Biochemist: The target is a stress-response A/B barrel domain-containing protein from flowering plants, possibly just one domain of it, and the binder is a nanobody.

Target: MGEFKHLVIVKFKADVVVEEILTGLEKLVAEIDAVKSYEWGQDLESQEMLTQGFTHAILMTFDKKEDYTLFLSHPKHAEFSGTFSTVIEKIVLLDFPATLVKPPPPPPPPPAAEVKAEV

Starting design: QVQLQESGGGLVQAGGSLRLSCAASGRAANALIYGWFRQAPGTEREFVAAILRIQESTYYADSVKGRFTISIDKAKNTVYLQMNSLKPEDTAVYYCAATSILGGREDYQYWGQGTQVTVSS

Computed backbone of the complex, before any changes:
């Protein structure tokens, strides 16, 4: 079973300071060990007809679905979700087990110990 | 404190109509999703309908599509379920629910006390 993904695509309300909201989510994620990784982005490249008015994507990755369930039930997530629901205009949500087709390269091996040169 | 309060239940003949109301207050008034669920004696609670407050998009269980309509009056923080063409199988306690949690299909944060709907043949 691959990783589990929580994908949120949104348009924020016009008067929202988006950086404050996303910084708040960063702090939330740091407090919840179940979240493996968190990333977000603002759309810069897509044609407007294809974005359909959405502006930001937020992606959280969990090692397994059980970790996603722990995240959903966490009290701090519930508190943040209440605030988040008041600042968005549009939302699409997809929660899915990932199918990994092209894995990232493995990390490089540790360097060999160097033999110290003579005097 | 009750943050969701249902009303409008009652006894109705098959083929009739009822409109349920759910008044939301406190934190439930700004929830992302409102839903209606129902439970008949000896059965599991089942999903009926939901509405996404910000976009007012709706989703219905197959058993009620075309007969039931969920709607919201944002100014009054009130969610409605218009139930038309009622059948005896619709007899249940109907619950209003609300959540701002992103994910989970039936783990809503706030639940009402329920209102009885009885459909006689």
């Amino acid at each position: 079973m691959g990783e589990f993904k929580h994908l949120v695509i949104v348009k924020f309300k016009a008067d929202v300071v988006v950086e404050e909201i996303l910084t708040g989510l960063e702090k939330l994620v740091a407090e919840i060990d179940a979240v493996k990784s968190y990333e977000w982005g603002q759309d810069l490249e897509s044609q407007e007809m294809l974005t359909q008015g959405f502006t930001h994507a937020i992606l959280m990755t969990f090692d397994k679905k059980e970790d996603y369930t722990l995240f959903l039930s966490h009290p701090k997530h519930a508190e943040f979700s209440g605030t988040f629901s008041t600042v968005i205009e549009k939302i699409v949500l997809l929660d899915f087990p990932a199918t990994l087709v092209k894995p990232p390269p493995p990390p490089p091996p540790p360097p060999a110990a160097e033999v110290k040169a003579e005097v | 404190q009750v943050q969701l309060q249902e009303s409008g239940g009652g006894l109705v003949q098959a083929g009739g109509s009822l409109r349920l109301s759910c008044a939301a207050s406190g934190r439930a008034a700004n929830a992302l999703i409102y839903g209606w669920f129902r439970q008949a004696p000896g059965t599991e609670r089942e999903f009926v309908a939901a509405i996404l407050r910000i976009q007012e998009s709706t989703y219905y269980a197959d058993s009620v599509k075309g007969r039931f309509t969920i709607s919201i009056d944002k100014a009054k923080n009130t969610v409605y379920l218009q139930m038309n063409s009622l059948k005896p199988e619709d007899t249940a306690v109907y619950y209003c629910a609300a959540t701002s949690i992103l994910g989970g299909r039936e783990d809503y944060q706030y639940w009402g006390q329920g209102t009885q709907v009885t459909v006689s043949s």

How does the nanobody sit?

Structural biologist: All the structures and binding changes here are computed predictions, not measurements. Numbering runs sequentially along each chain. The binder's CDR1 meets the target's helical S85 and T86, its CDR2 lies along target residues I88 to I91, and its CDR3 reaches both helices and strands. The starting design is our first reference.

Biochemist: Consider Q55L in CDR2. Does it raise, lower or preserve binding?

Structural biologist: It lowers predicted binding sharply. Q55 rests against the target's K90 and hydrogen-bonds to the backbone of I91. Leucine's side chain cannot make that bond, which may be why the mutant has no reliable placement.

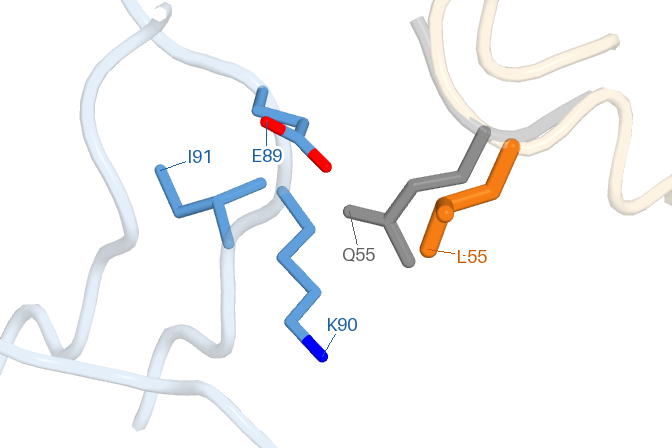
Q55L, with the old side chain gray, the new one orange, and target residues E89, K90 and I91 blue. These views use one predicted model apiece and draw its polar contacts as dashes; some don't hold up in repeat predictions, and the text doesn't count them.

Biochemist: With G103D in CDR3, does the binder become less sticky?

Structural biologist: Yes, far less, by prediction. G103 only grazes the target's Y68, L72, L93 and D95, and the mutant's position is uncertain. Aspartate would bring negative charge near D95 and hydrophobic side chains, and the loop may need glycine's flexibility.

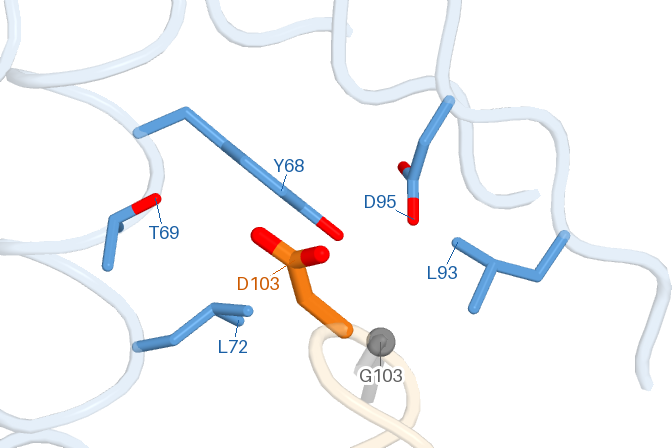
G103D laid onto the reference pose, near target Y68, L72, L93 and D95.

Biochemist: Would you keep or drop L102F, also in CDR3?

Structural biologist: Drop it; predicted binding suffers. L102 nestles against the target's V8, F84 and I91. Phenylalanine retains the last two and adds S85 and I88, but loses V8. The flat ring probably fits this hydrophobic patch less well.

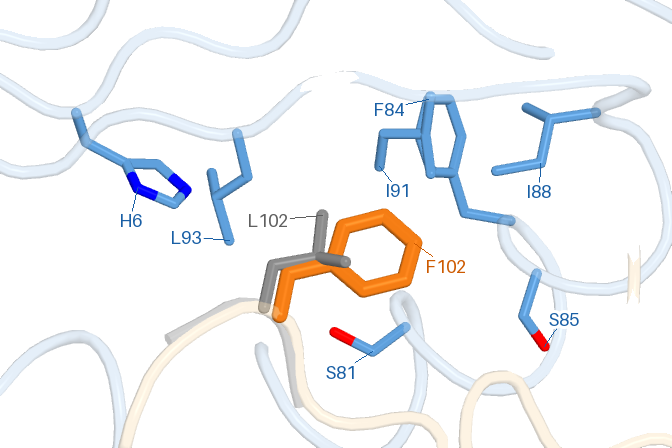
L102F with target F84, S85, I88 and I91.

Biochemist: What do S100L, I101T and L102V do together?

Structural biologist: They lower predicted binding. In the reference, S100 hydrogen-bonds to the target's S85, and I101 touches L72, H77 and A78. The edits remove that hydroxyl, make position 101 more polar and shorten 102. No dependable pose emerges, and I can't single out a cause.

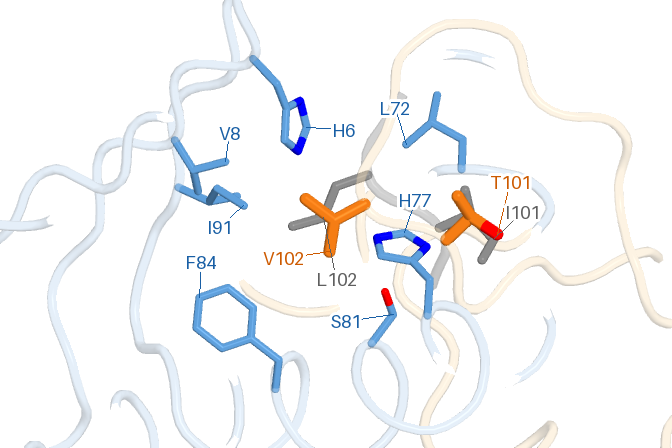
L102V and I101T with target V8, L72, H77, F84 and I91.

Biochemist: Is the L102P mutant less sticky?

Structural biologist: Yes, it is predicted to be, and its placement is unresolved. Proline constrains the backbone and probably lacks leucine's reach toward the target's V8, F84 and I91.

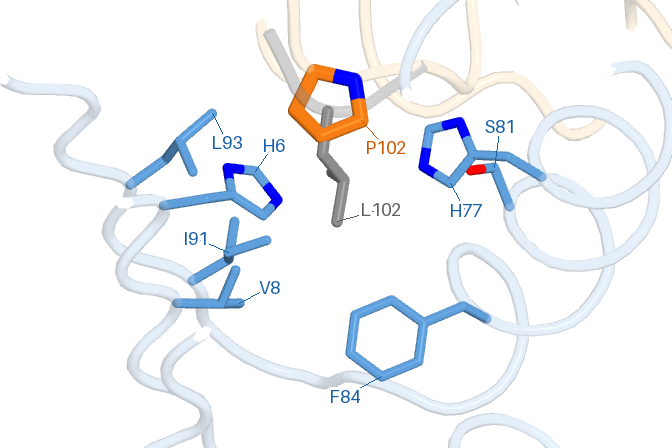
L102P laid onto the reference pose, near target V8, F84 and I91.

Biochemist: Keep or drop Q55V with S100G and G103R?

Structural biologist: Drop them; modelled binding falls steeply, with no trustworthy pose. The side chains that hydrogen-bond to the target's I91 and S85 both disappear, while a long, charged one replaces glycine. Any of these could matter.

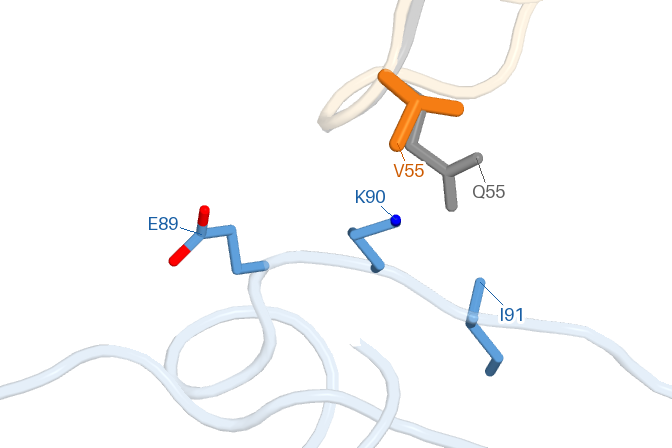
Q55V laid onto the reference pose, beside target E89, K90 and I91.

Biochemist: Consider L102Y. Which way does binding move?

Structural biologist: Down, in the prediction. Tyrosine gains contact with the target's S81 and a hydrogen bond to the S85 backbone, but gives up V8. Meanwhile the binder's S100 stops packing on S81, and I101 leaves H77 and A78. The ring seems to unsettle its neighbors.

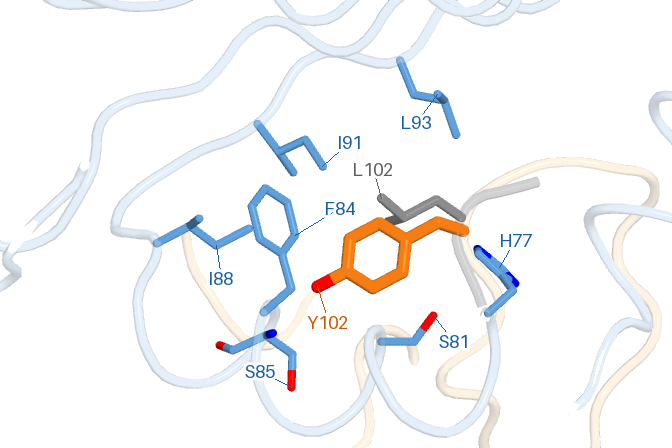
L102Y with target H77, S81, F84, S85 and I91.

Biochemist: Does I54T in CDR2 make the binder less sticky?

Structural biologist: No, it is predicted to be stickier, and this mutant becomes the reference. Threonine keeps isoleucine's contacts with the target's I88 and E89 but loses K90, and the binder's R53 gains a hydrogen bond to the S85 backbone. A smaller, polar residue may suit this charged edge and let the loop settle.

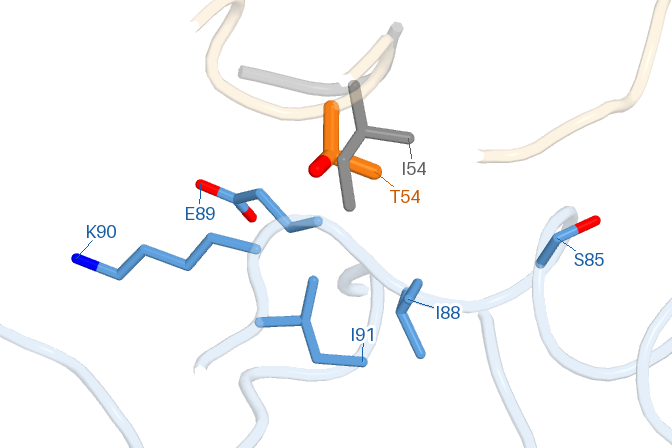
I54T with target S85, I88, E89 and K90.

Biochemist: Would you keep T54V, L102A and G104P as a set?

Structural biologist: No; expected binding suffers badly. V54 touches the same residues as threonine, but A102 loses the target's F84 and I91, and P104 makes no lasting contact. The binder's S100 also loses its bond to S85, although R53 gains one. Lost hydrophobic packing is a plausible cause, but the edits aren't separated here.

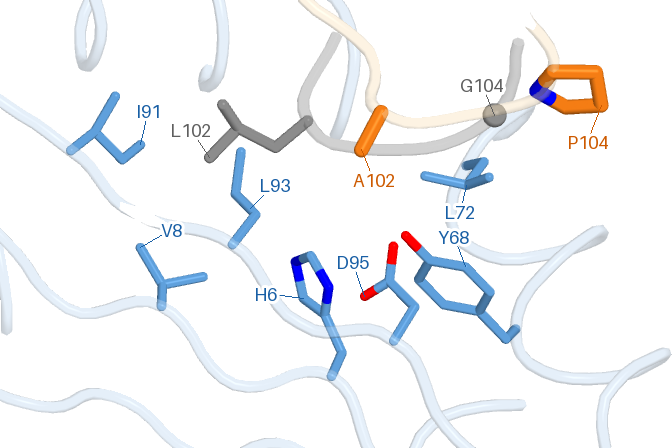
L102A and G104P with target Y68, L72, I91 and L93.

Biochemist: Consider G103F. Does binding rise, fall or hold?

Structural biologist: It is predicted to fall. Where glycine only brushed the surface, the ring leans on the target's L72 and S73. Those added contacts don't explain the loss; perhaps the loop needs a shape that glycine allows.

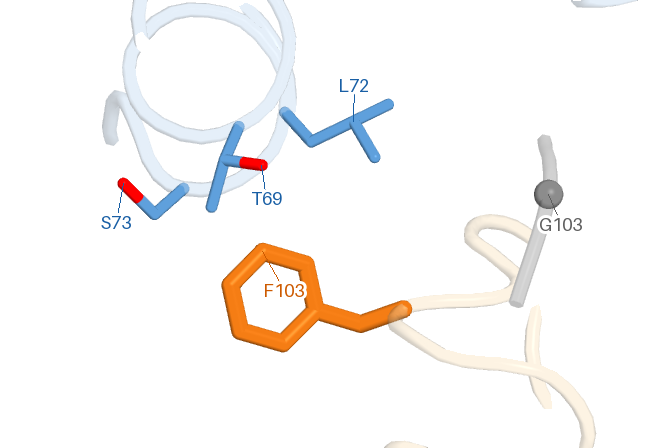
G103F near target T69, L72 and S73, with the old binder laid onto the new pose.

Biochemist: With L32F and I33V in CDR1, plus D107Y in CDR3, is the binder less sticky?

Structural biologist: No, stickier by prediction, so all three enter the reference. L32 was touching only the target's I91, whereas F32 spans F84, S85, I88 and I91, a largely hydrophobic surface suited to a ring. Positions 33 and 107 make no consistent contact before or after. F32 is the visible change, but this mutant can't apportion credit.

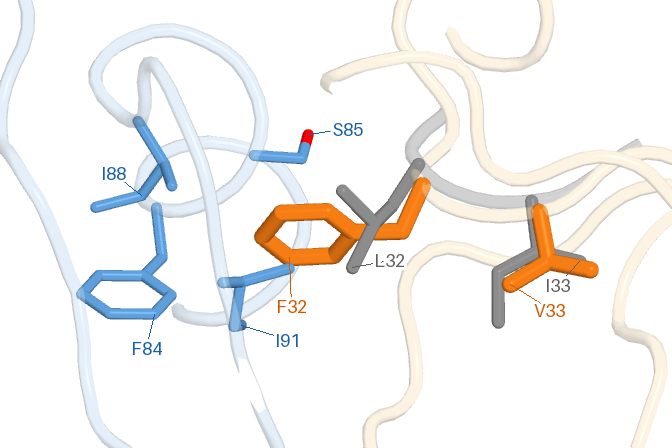
L32F and I33V with target F84, S85, I88 and I91.

Biochemist: Keep or drop F32Y, S100T and L102W?

Structural biologist: Drop them; computed binding is much weaker, and the binder finds no convincing position. Both F32 and L102 contact the target's F84 and I91, so enlarging both could crowd that patch. Threonine also adds bulk where S100 bonds to S85.

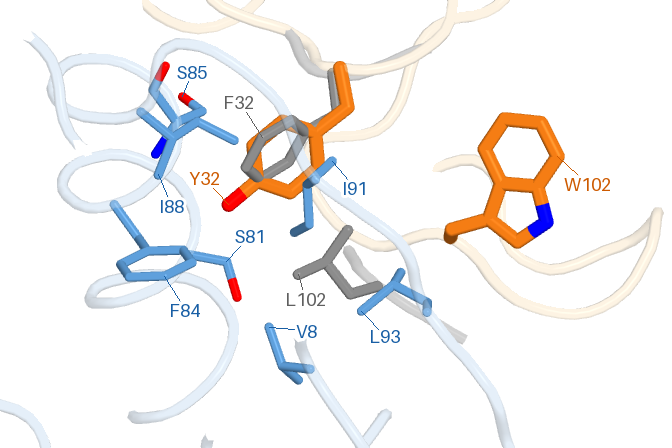
L102W and F32Y with target F84, S85, I88 and I91.

Biochemist: Consider G103W. What happens to binding?

Structural biologist: The prediction is a large drop. Tryptophan lies against the target's L72, and the interface shifts. The binder's L102 trades F84 for L93, T54 leaves E89, and S100 loses its bond to S85 while R53 gains one. As with aspartate and phenylalanine, the loop seems to tolerate a side chain here poorly.

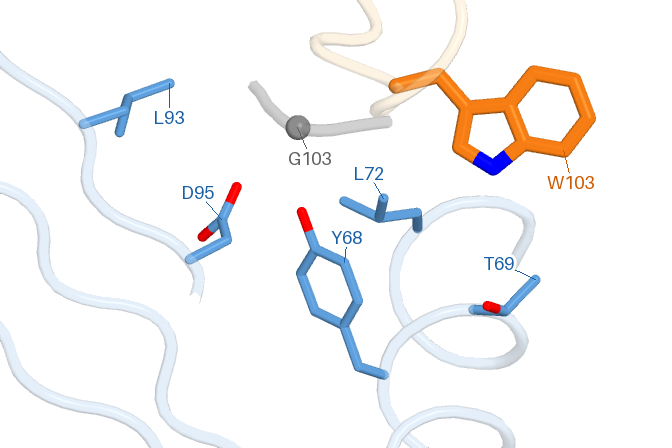
G103W with target Y68, L72, L93 and D95.

Biochemist: Do F32L, S100T and I101V make it less sticky?

Structural biologist: Yes, according to the prediction. L32 keeps the target's I88 and I91 but loses F84 and S85. T100 hydrogen-bonds to S81 instead of S85, while V101 touches H77 just as isoleucine did. Either the lost ring or the moved bond could be responsible.

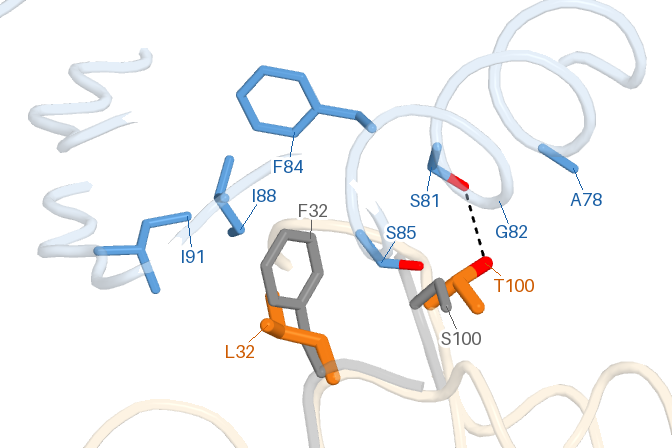
S100T and F32L with target S81, F84, S85, I88 and I91.

Biochemist: Would you keep N30Y, L52D and G103S?

Structural biologist: No; predicted binding drops steeply, and the pose is uncertain. N30 in CDR1 makes a backbone hydrogen bond to the target's S85 and touches T86, while L52 in CDR2 covers I91. Bulk at 30, charge against I91 and the loss of glycine are all suspects.

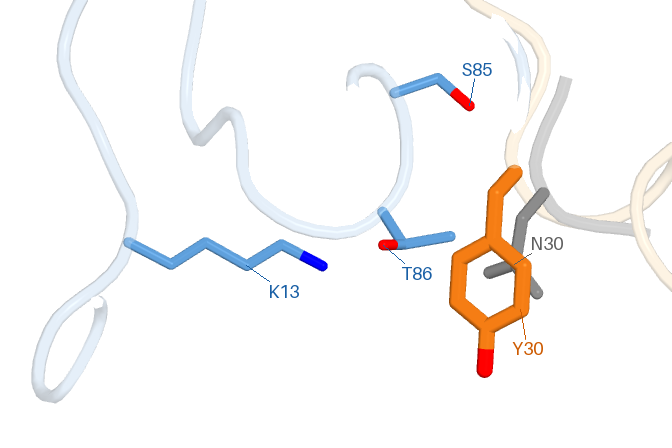
N30Y near target K13, S85 and T86.

Biochemist: Consider G104P alone. Does it raise, lower or preserve binding?

Structural biologist: It raises predicted binding, and the mutant becomes the reference. Glycine only skimmed the target's Y68 and L72. Proline sits against L72, and the binder's L102 gains L93. The ring may steady the loop while adding hydrophobic contact. Its earlier poor showing came alongside T54V and L102A, on a different reference.

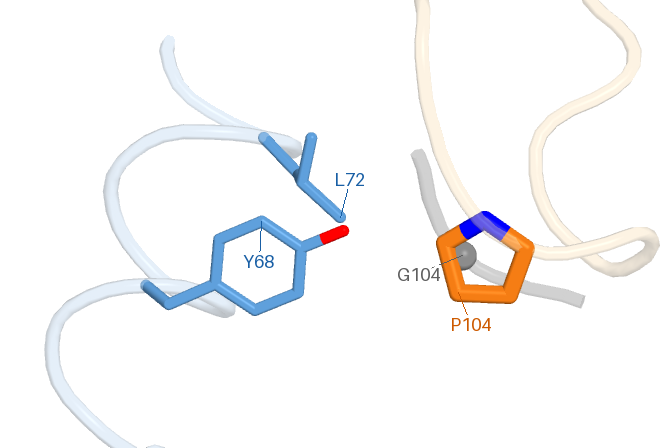
G104P with target Y68 and L72.

Biochemist: With N30H, F32L and L102R, is the binder less sticky?

Structural biologist: Yes, much less in the prediction, with no reliable placement. Arginine would put charge where L102 meets the target's V8, F84, I91 and L93. But F32's ring and N30 go too, so the cause is unresolved.

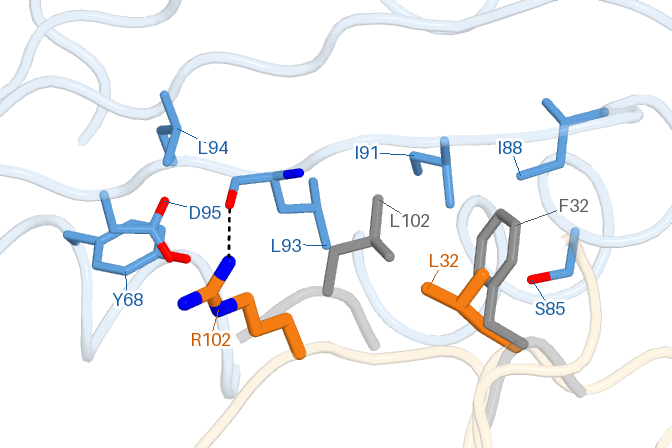
L102R and F32L with target S85, I88, I91 and L93.

Biochemist: Which design comes out best overall?

Structural biologist: The one carrying L32F, I33V, I54T, G104P and D107Y. It is predicted to bind far better than the start, with a confidently modelled interface.

Final design: QVQLQESGGGLVQAGGSLRLSCAASGRAANAFVYGWFRQAPGTEREFVAAILRTQESTYYADSVKGRFTISIDKAKNTVYLQMNSLKPEDTAVYYCAATSILGPREYYQYWGQGTQVTVSS

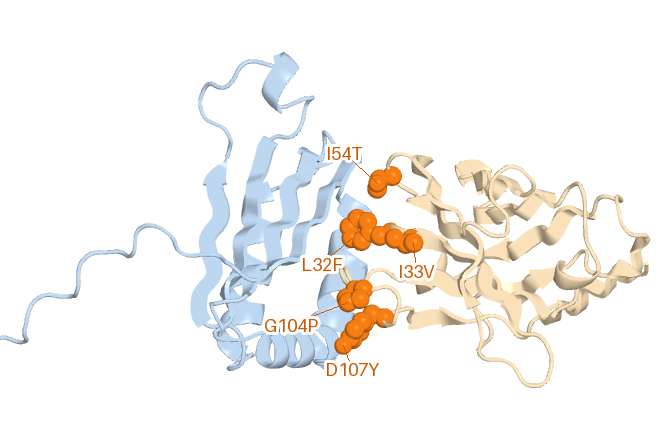
The final complex, with the target pale blue, the binder pale orange and the changed side chains as orange spheres.

Biochemist: So what does this target want from a binder?

Structural biologist: The predictions favor hydrophobic cover around the target's F84 and I91. Leucine at binder position 102 reaches V8 and L93 as well, L52 touches I91, and F32 spreads across to I88, though that ring was never tested alone.

They also favor polar anchors: Q55 bonding to the target's I91 backbone, and S100, R53 and the N30 backbone bonding around S85, although R53 lies near the like-charged K13. Small, polar threonine suits position 54, beside E89. Along the helix, I101 meets H77, proline at 104 meets L72, and Y107 ends up against L72 and S73, with its own contribution unknown.

They argue against aromatic rings or proline at 102, losing the amide at 55, and replacing glycine at 103, even when the replacement adds contacts.